Scientist: The target is a HEPN domain-containing protein from Chloroflexota.

Target sequence: MSSSKLSVSWLAQAIQDLEAAQANFEQGRHSLVCFLCHESAVKVIKSFLYKQGAEMVWGEHLSDLCEDAMAFDPSFDFVKSVASLLDKHALATRNPDAVAGAIPFEVYDSTDSEHALEIANEILETVQNKMSEE

Starting binder: MKSEYLEAAKSALKSVKKGNKKNPKYDQDRILKLIKLIIKWVKEEDGDDEEEYEELEEIFEEILEILKKRKKR

In silico complex, binder last:
Amino acid sequence: MSSSKLSVSWLAQAIQDLEAAQANFEQGRHSLVCFLCHESAVKVIKSFLYKQGAEMVWGEHLSDLCEDAMAFDPSFDFVKSVASLLDKHALATRNPDAVAGAIPFEVYDSTDSEHALEIANEILETVQNKMSEE
Amino acid sequence: MKSEYLEAAKSALKSVKKGNKKNPKYDQDRILKLIKLIIKWVKEEDGDDEEEYEELEEIFEEILEILKKRKKR
Repeated sequence: MSSSKLSVSWLAQAIQDLEAAQANFEQGRHSLVCFLCHESAVKVIKSFLYKQGAEMVWGEHLSDLCEDAMAFDPSFDFVKSVASLLDKHALATRNPDAVAGAIPFEVYDSTDSEHALEIANEILETVQNKMSEE
Repeated sequence: MKSEYLEAAKSALKSVKKGNKKNPKYDQDRILKLIKLIIKWVKEEDGDDEEEYEELEEIFEEILEILKKRKKR
């Protein structure tokens, strides 16, 4: 699959993850929302990188992916500042050990998930605007 | 929790300072929207730490000043 087609596929999956996050927010599943927001944002940045012609995009850390994106658009340095807030959710929402023995379901609330949704939506809109201008 | 948002705001200020002069890929409206979101998030998580809130407001004002200067002729 060409990098252009990979970009479309990654973006489609990112949007689907974000829709699932919204649905789970309405169900009160806040740790799952935060997990899905991180998953969505990762896919959004990968979509951008593939649109730029990257052939192998690695990693699950938004801070690192944003740094890779800076080679094509320096404003991703600013995006990194906000996107990195989601990186903590990659481990904490999957593994109770990562939240100091607390169960993720018990430590995440609607404020956490609302903020994660706002971050993920802003990243999606920002990257979509950047890709449409190219 | 609130300290991570303040750290994000500090990182954003550093990034705005490094973004110089005439980079046409900087979207000023997006920067302002994100900073306003960070302010909202700090208020929603813990709005009774006056010292952290004041520091955040100073960061926002500094970013706003930088952006205003870059918009001028």

Colleague: Every structure and binding outcome here is computed, not measured.

Scientist: Do the predictions for A8V/S15L/R30K favour binding or disfavour it?

Colleague: They disfavour it. In the starting design, our reference, A8 rests against target L85, S15 hydrogen-bonds to target D77 and the F78 backbone, and R30 forms salt bridges with target E122 and E125. The variant cannot be placed reliably on the target, so its new contacts are unknown.

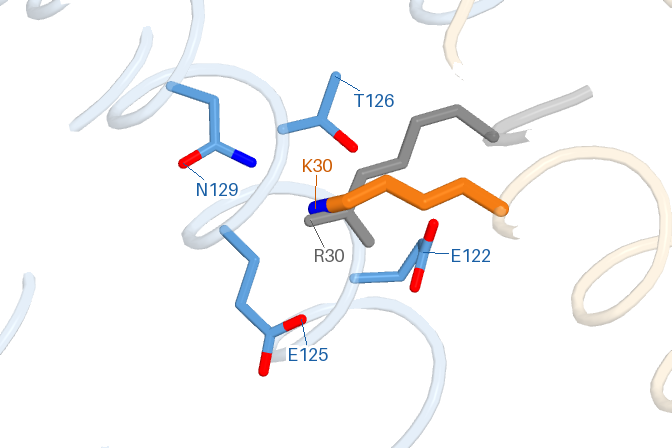
R30K near target E122, E125, T126 and N129, with the old side chain gray, the new one orange and target residues blue. Dashes in these pictures mark polar contacts in a single prediction; some don't hold up in repeat predictions, and the text doesn't count them.

Scientist: Would N23L be a predicted step backward?

Colleague: No, more like standing still. This loop position only grazes the target, at P74 before and S75 after. Binder D27 gains a salt bridge to target K130 but also approaches the like-charged D73. The reference stays.

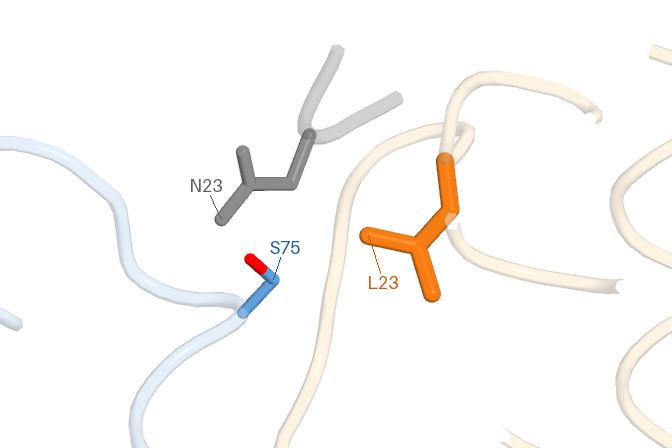
N23L near target S75, with the old binder laid onto the new pose.

Scientist: Assume K33E is introduced. Is binding predicted to drop?

Colleague: Yes, it is, and the binder's position becomes uncertain. In this design, K33 on helix 2 forms salt bridges with target E122 and E125. Reversing its charge probably removes an attraction this arrangement relies on.

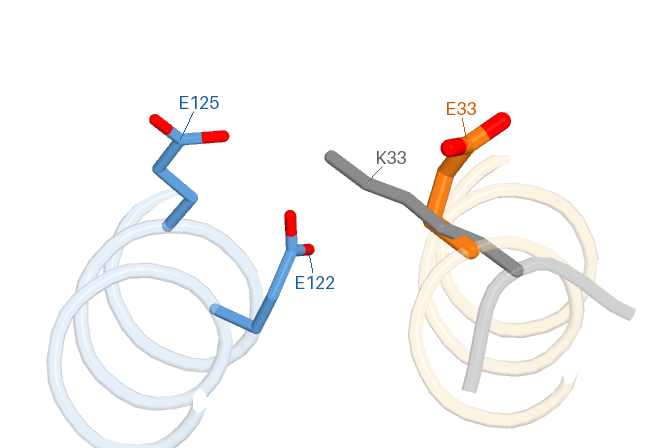
K33E near target E122 and E125.

Scientist: Is the binder expected to bind better with A12G/L34I/K36A?

Colleague: No, far worse, with no dependable placement. Binder A12 and L34 both lie against target F78, and L34 also meets V82 and E122, while binder K36 has no steady contact. Glycine can loosen a helix, but no substitution can be singled out.

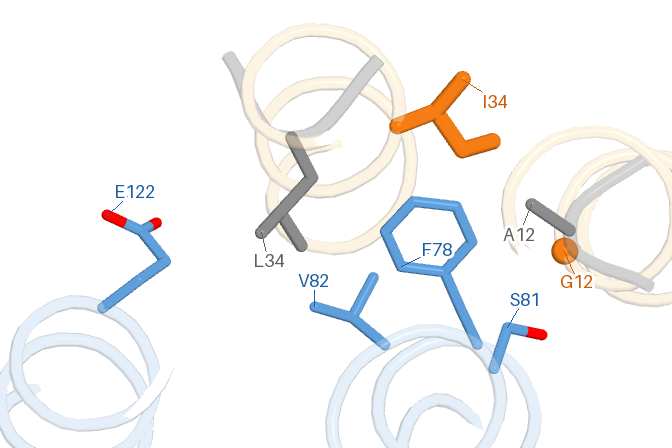
L34I and A12G near target F78, S81, V82 and E122, with the variant laid onto the earlier pose.

Scientist: Judge the A8V/S15L variant: does predicted binding drop?

Colleague: No, it climbs, making this the reference. On helix 1, V8 reaches target S81 and V82 as well as L85. L15 trades serine's hydrogen bonds for packing against target S75 and F78. The pose shifts, and binder K14 pairs with target D77. Larger nonpolar side chains seem to suit this hydrophobic patch. The first variant differs only by R30K, which implicates that substitution in its decline.

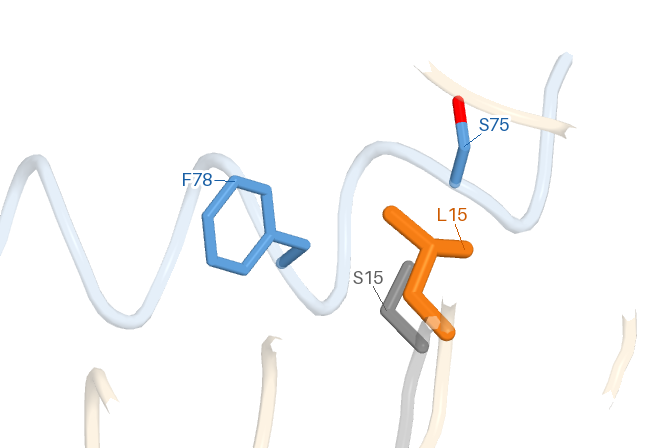
S15L near target S75 and F78, with the old binder laid onto the new pose.

Scientist: In the predictions, does L34I/W41H/E52F undermine what the reference does well?

Colleague: No, it builds on it, and all three carry forward. I34 keeps leucine's contacts with target F78 and V82 and adds E122. The smaller H41 still lies against target H115 and I119, but hydrogen-bonds to E118 where tryptophan bonds to H115. Position 52 has no steady contact either way. The credit cannot be divided.

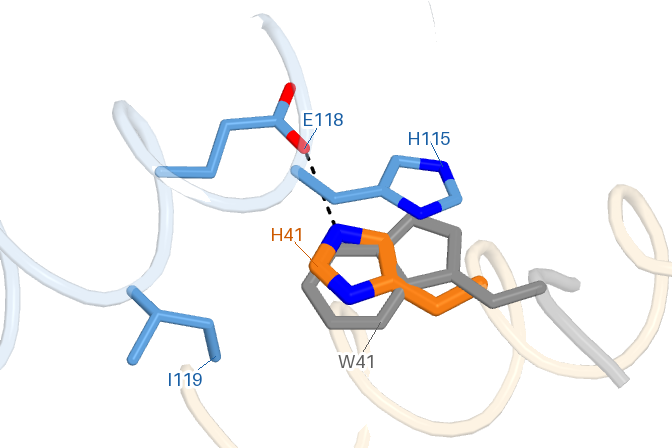
W41H near target H115, E118 and I119.

Scientist: Does E4D/Y5N favour or disfavour modelled binding?

Colleague: It strongly disfavours it, leaving no trustworthy pose. In the reference, E4 touches target S84 and Y5 covers target L85. Both replacements are shorter, and asparagine lacks the ring, so lost packing is a plausible cause.

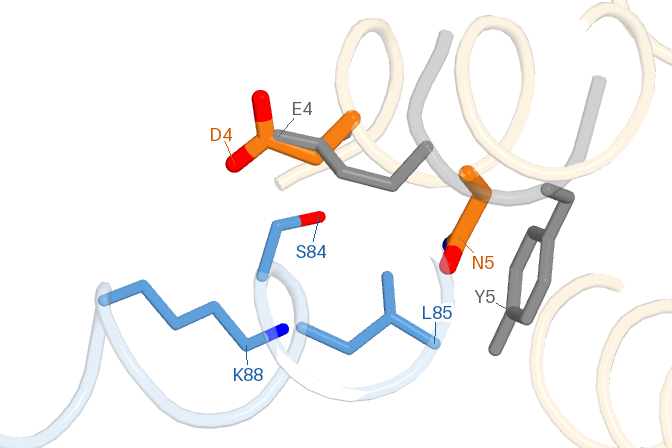
E4D and Y5N near target S84, L85 and K88.

Scientist: Would L37R be a step backward?

Colleague: Yes, predicted binding worsens sharply, and the binder finds no settled position. L37 lies against target E118 and E122. Those acids might seem to invite arginine, but glutamate also has a nonpolar stem, which a compact leucine may fit better.

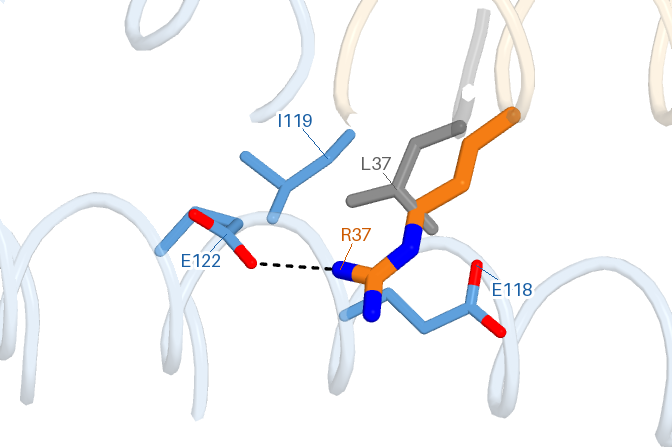
L37R near target E118, I119 and E122.

Scientist: Assume E44K is introduced. Is binding predicted to drop?

Colleague: Yes, steeply. Binder E44 sits near the like-charged target E114, but also touches and hydrogen-bonds to target H115. Lysine makes a salt bridge with E114 and gives up H115, while binder L37 and H41 lose packing against target E122 and I119. The new charge pair apparently cannot repay those losses.

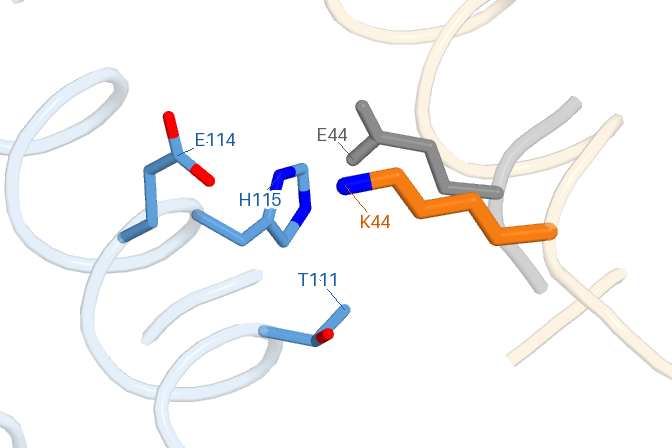
E44K near target T111, E114 and H115.

Scientist: Is the binder expected to bind better with Y26K?

Colleague: No, about the same. Tyrosine hydrogen-bonds to the target's T126 backbone and touches N129, whereas lysine only brushes S132. Binder K33 gains a salt bridge to target E122, which may compensate. The reference keeps Y26.

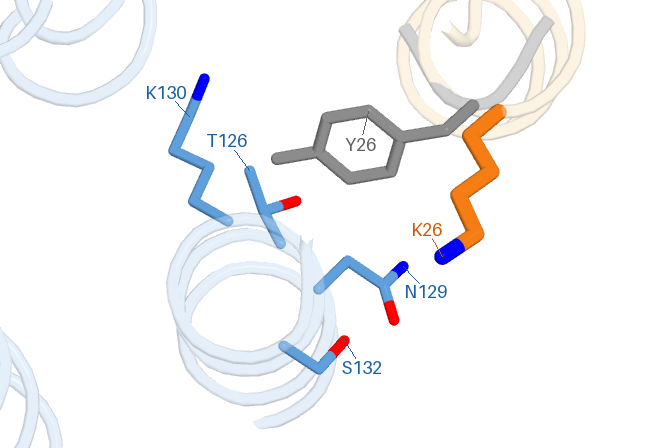
Y26K near target T126, N129, K130 and S132.

Scientist: Judge the H41Q variant: does modelled binding drop?

Colleague: Yes, by a lot. Glutamine still touches target H115 but loses the I119 contact and the hydrogen bond to E118. A flexible amide seems a poor stand-in for the ring, even with binder K33 gaining a salt bridge to target E125.

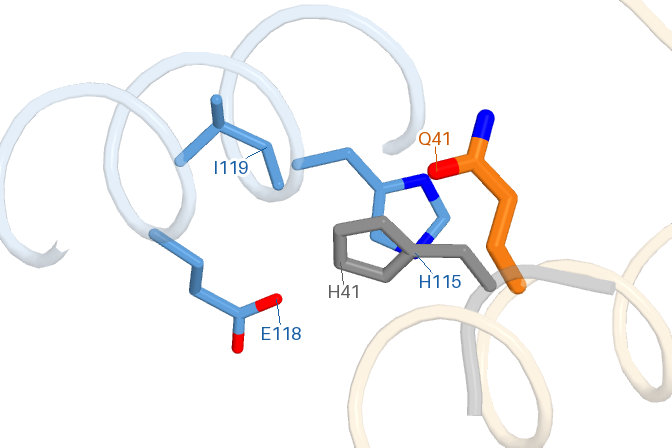
H41Q near target H115, E118 and I119.

Scientist: Is M1F/K33L predicted to undermine the reference?

Colleague: Yes, severely. Binder M1 rests on target L85, and K33 on target E122. Both replacements are hydrophobic, but without a credible pose the contacts cannot explain the loss.

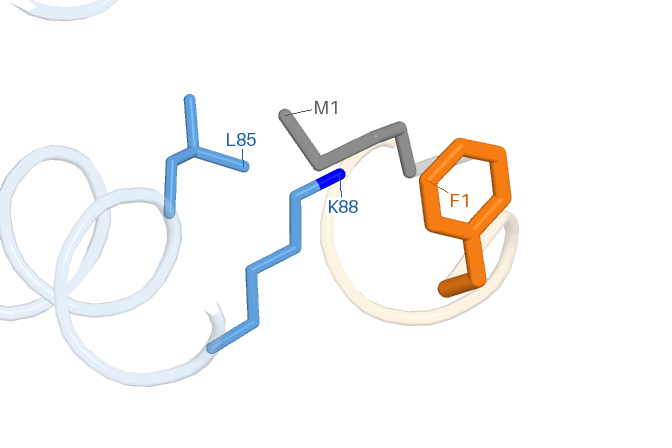
M1F near target L85 and K88.

Scientist: Do the predictions for M1L/Y5F/Y26L favour binding or disfavour it?

Colleague: They heavily disfavour it, and the placement is unresolved. M1 and Y5 both meet target L85, while Y26 meets target T126 and N129. Position 26 tolerates lysine, so I suspect the changes beside L85, though nothing isolates them.

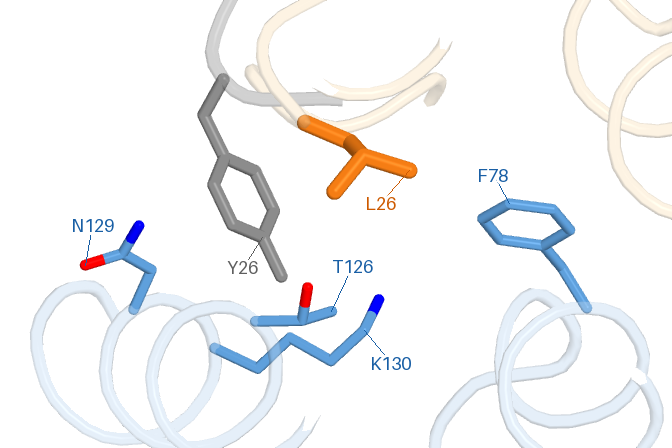
Y26L near target F78, T126, N129 and K130, with the variant laid onto the earlier pose.

Scientist: Would K33E be a step backward on the current reference?

Colleague: No, a predicted step forward, and it becomes the reference. Here K33 only lies against target E122, without the salt bridges it has in the starting design, so there may be less to lose. E33 sits near that same acid, and binder R30 gains packing against target E125. These contacts don't clearly explain the gain, but the same substitution evidently fares differently in different backgrounds.

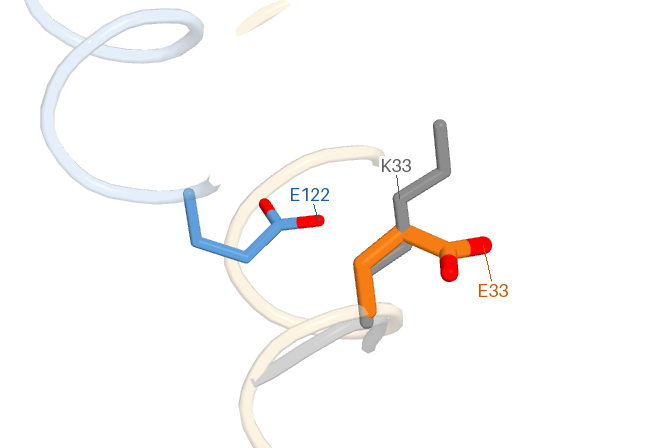
K33E near target E122.

Scientist: Assume H41S is introduced. Is binding predicted to drop?

Colleague: Yes, greatly. Serine hydrogen-bonds to target H115 but reaches neither E118 nor I119. Binder L37 picks up target I119 and loses E122, and binder E45 loses its hydrogen bond to H115. Serine is probably too small for this space.

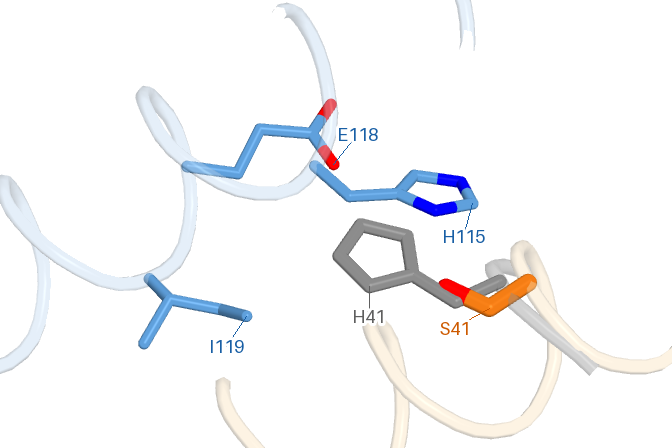
H41S near target H115, E118 and I119.

Scientist: Is the binder expected to bind better with Y5F/V8T?

Colleague: No, much worse, and no convincing pose emerges. Y5 covers target L85, and V8 fits against target S81, V82 and L85. The variant removes a hydroxyl at position 5 and adds one to a largely nonpolar contact at position 8. Either could matter.

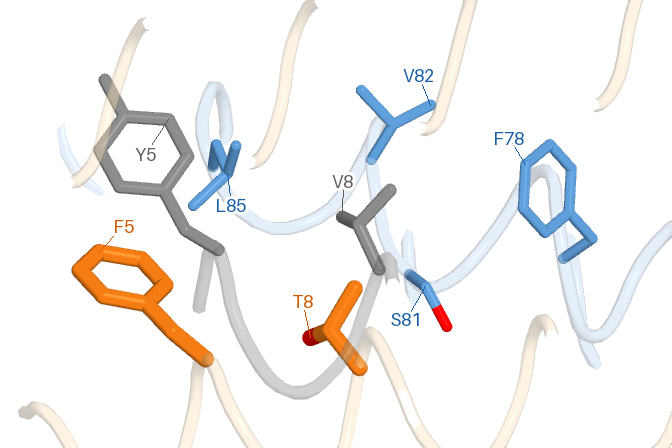
V8T and Y5F near target F78, S81, V82 and L85.

Scientist: Judge the H41R variant: does predicted binding drop?

Colleague: Yes, it drops. Arginine keeps contact with target H115, but leaves E118 and I119 for a salt bridge with D112 and a hydrogen bond to the T111 backbone. Binder E44 also loses its bond to H115. These new partners may explain why the loss is milder than with glutamine or serine.

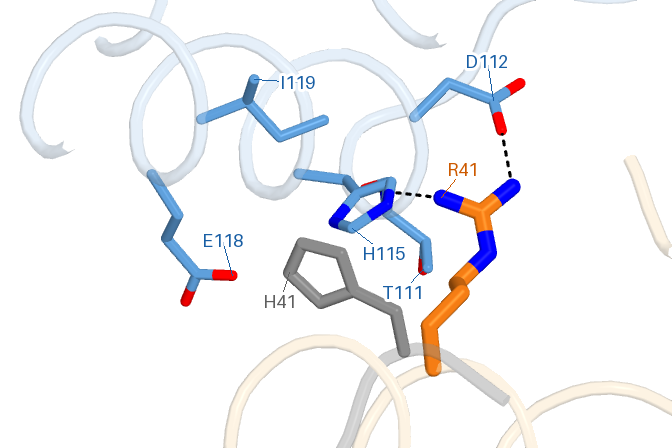
H41R near target T111, D112, H115, E118 and I119.

Scientist: In the predictions, does Y5V/V8I/K22R undermine the reference?

Colleague: Yes, badly, with the binder's location left in doubt. Position 5 loses its ring beside target L85, and position 8 grows beside target S81, V82 and L85. K22, in a binder loop, has no steady contact. Reshaped packing on helix 1 is the likelier cause.

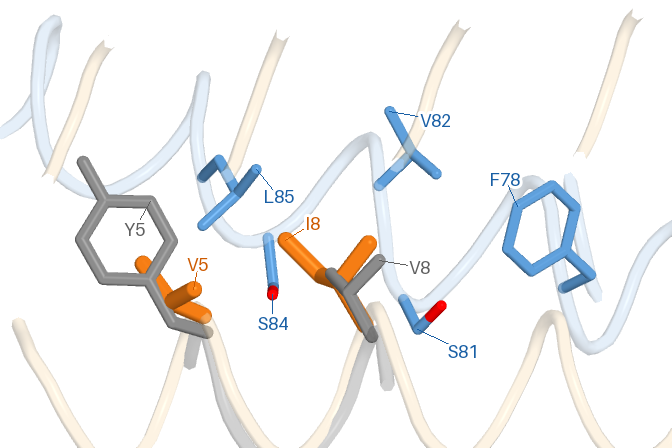
V8I and Y5V near target F78, S81, V82, S84 and L85, with the variant laid onto the earlier pose.

Scientist: Does E33R/H41Y favour or disfavour modelled binding?

Colleague: It disfavours it by a wide margin. R33 replaces a like-charge approach with salt bridges to target E122 and E125. Y41 keeps the hydrogen bond to target E118 and touches T111 and H115, but loses I119. Binder E44 and E45 also lose their hydrogen bonds to H115. Those losses may outweigh the salt bridges, though the substitutions are not separated.

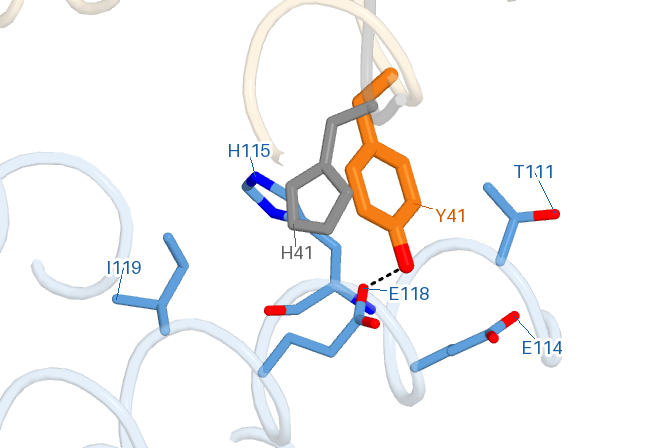
H41Y near target T111, E114, H115, E118 and I119.

Scientist: Which design is best overall?

Colleague: The one carrying A8V/S15L/K33E/L34I/W41H/E52F. It has a confidently modelled interface and is predicted to bind far better than the start.

Final binder: MKSEYLEVAKSALKLVKKGNKKNPKYDQDRILEIIKLIIKHVKEEDGDDEEFYEELEEIFEEILEILKKRKKR

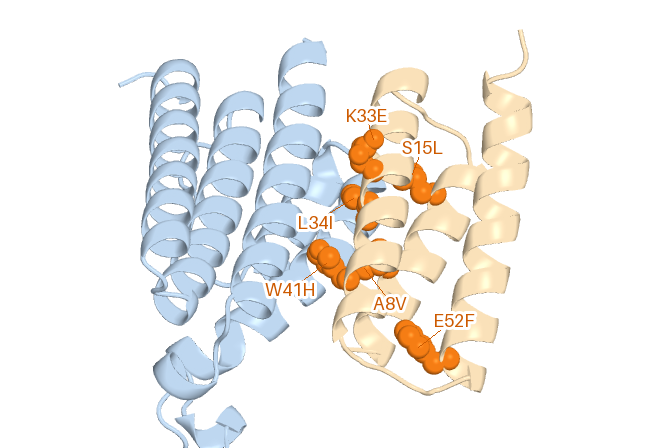
The final complex, with the target pale blue, the binder pale orange and side chains that differ from the start as orange spheres.

Scientist: What does this target want from a binder?

Colleague: The predictions favour nonpolar packing over target F78, V82 and L85, supplied by binder V8, A12, L15, I31 and I34, with M1 and Y5 beside L85. Every variant changing Y5 fares much worse, though always alongside other substitutions.

Along helix 2, they favour leucine at 37 against target E118 and E122, and histidine at 41, which touches target H115 and I119 while hydrogen-bonding to E118. Glutamates at 44 and 45 hydrogen-bond to H115. Around this core, binder E4, K14, R30 and K40 pair with target K88, D77, E122 and E114/E118 respectively, and arginine seems preferable to lysine at 30. Positions 23 and 26 look more tolerant, while the preferred charge at 33 depends on its surroundings.

The predictions argue against shrinking the side chains beside target L85, giving up the contact between binder position 41 and target I119, or adding positive charge just because the target is acidic nearby. At binder positions 37, 41 and 44, that charge appears to cost more in fit than it earns in attraction.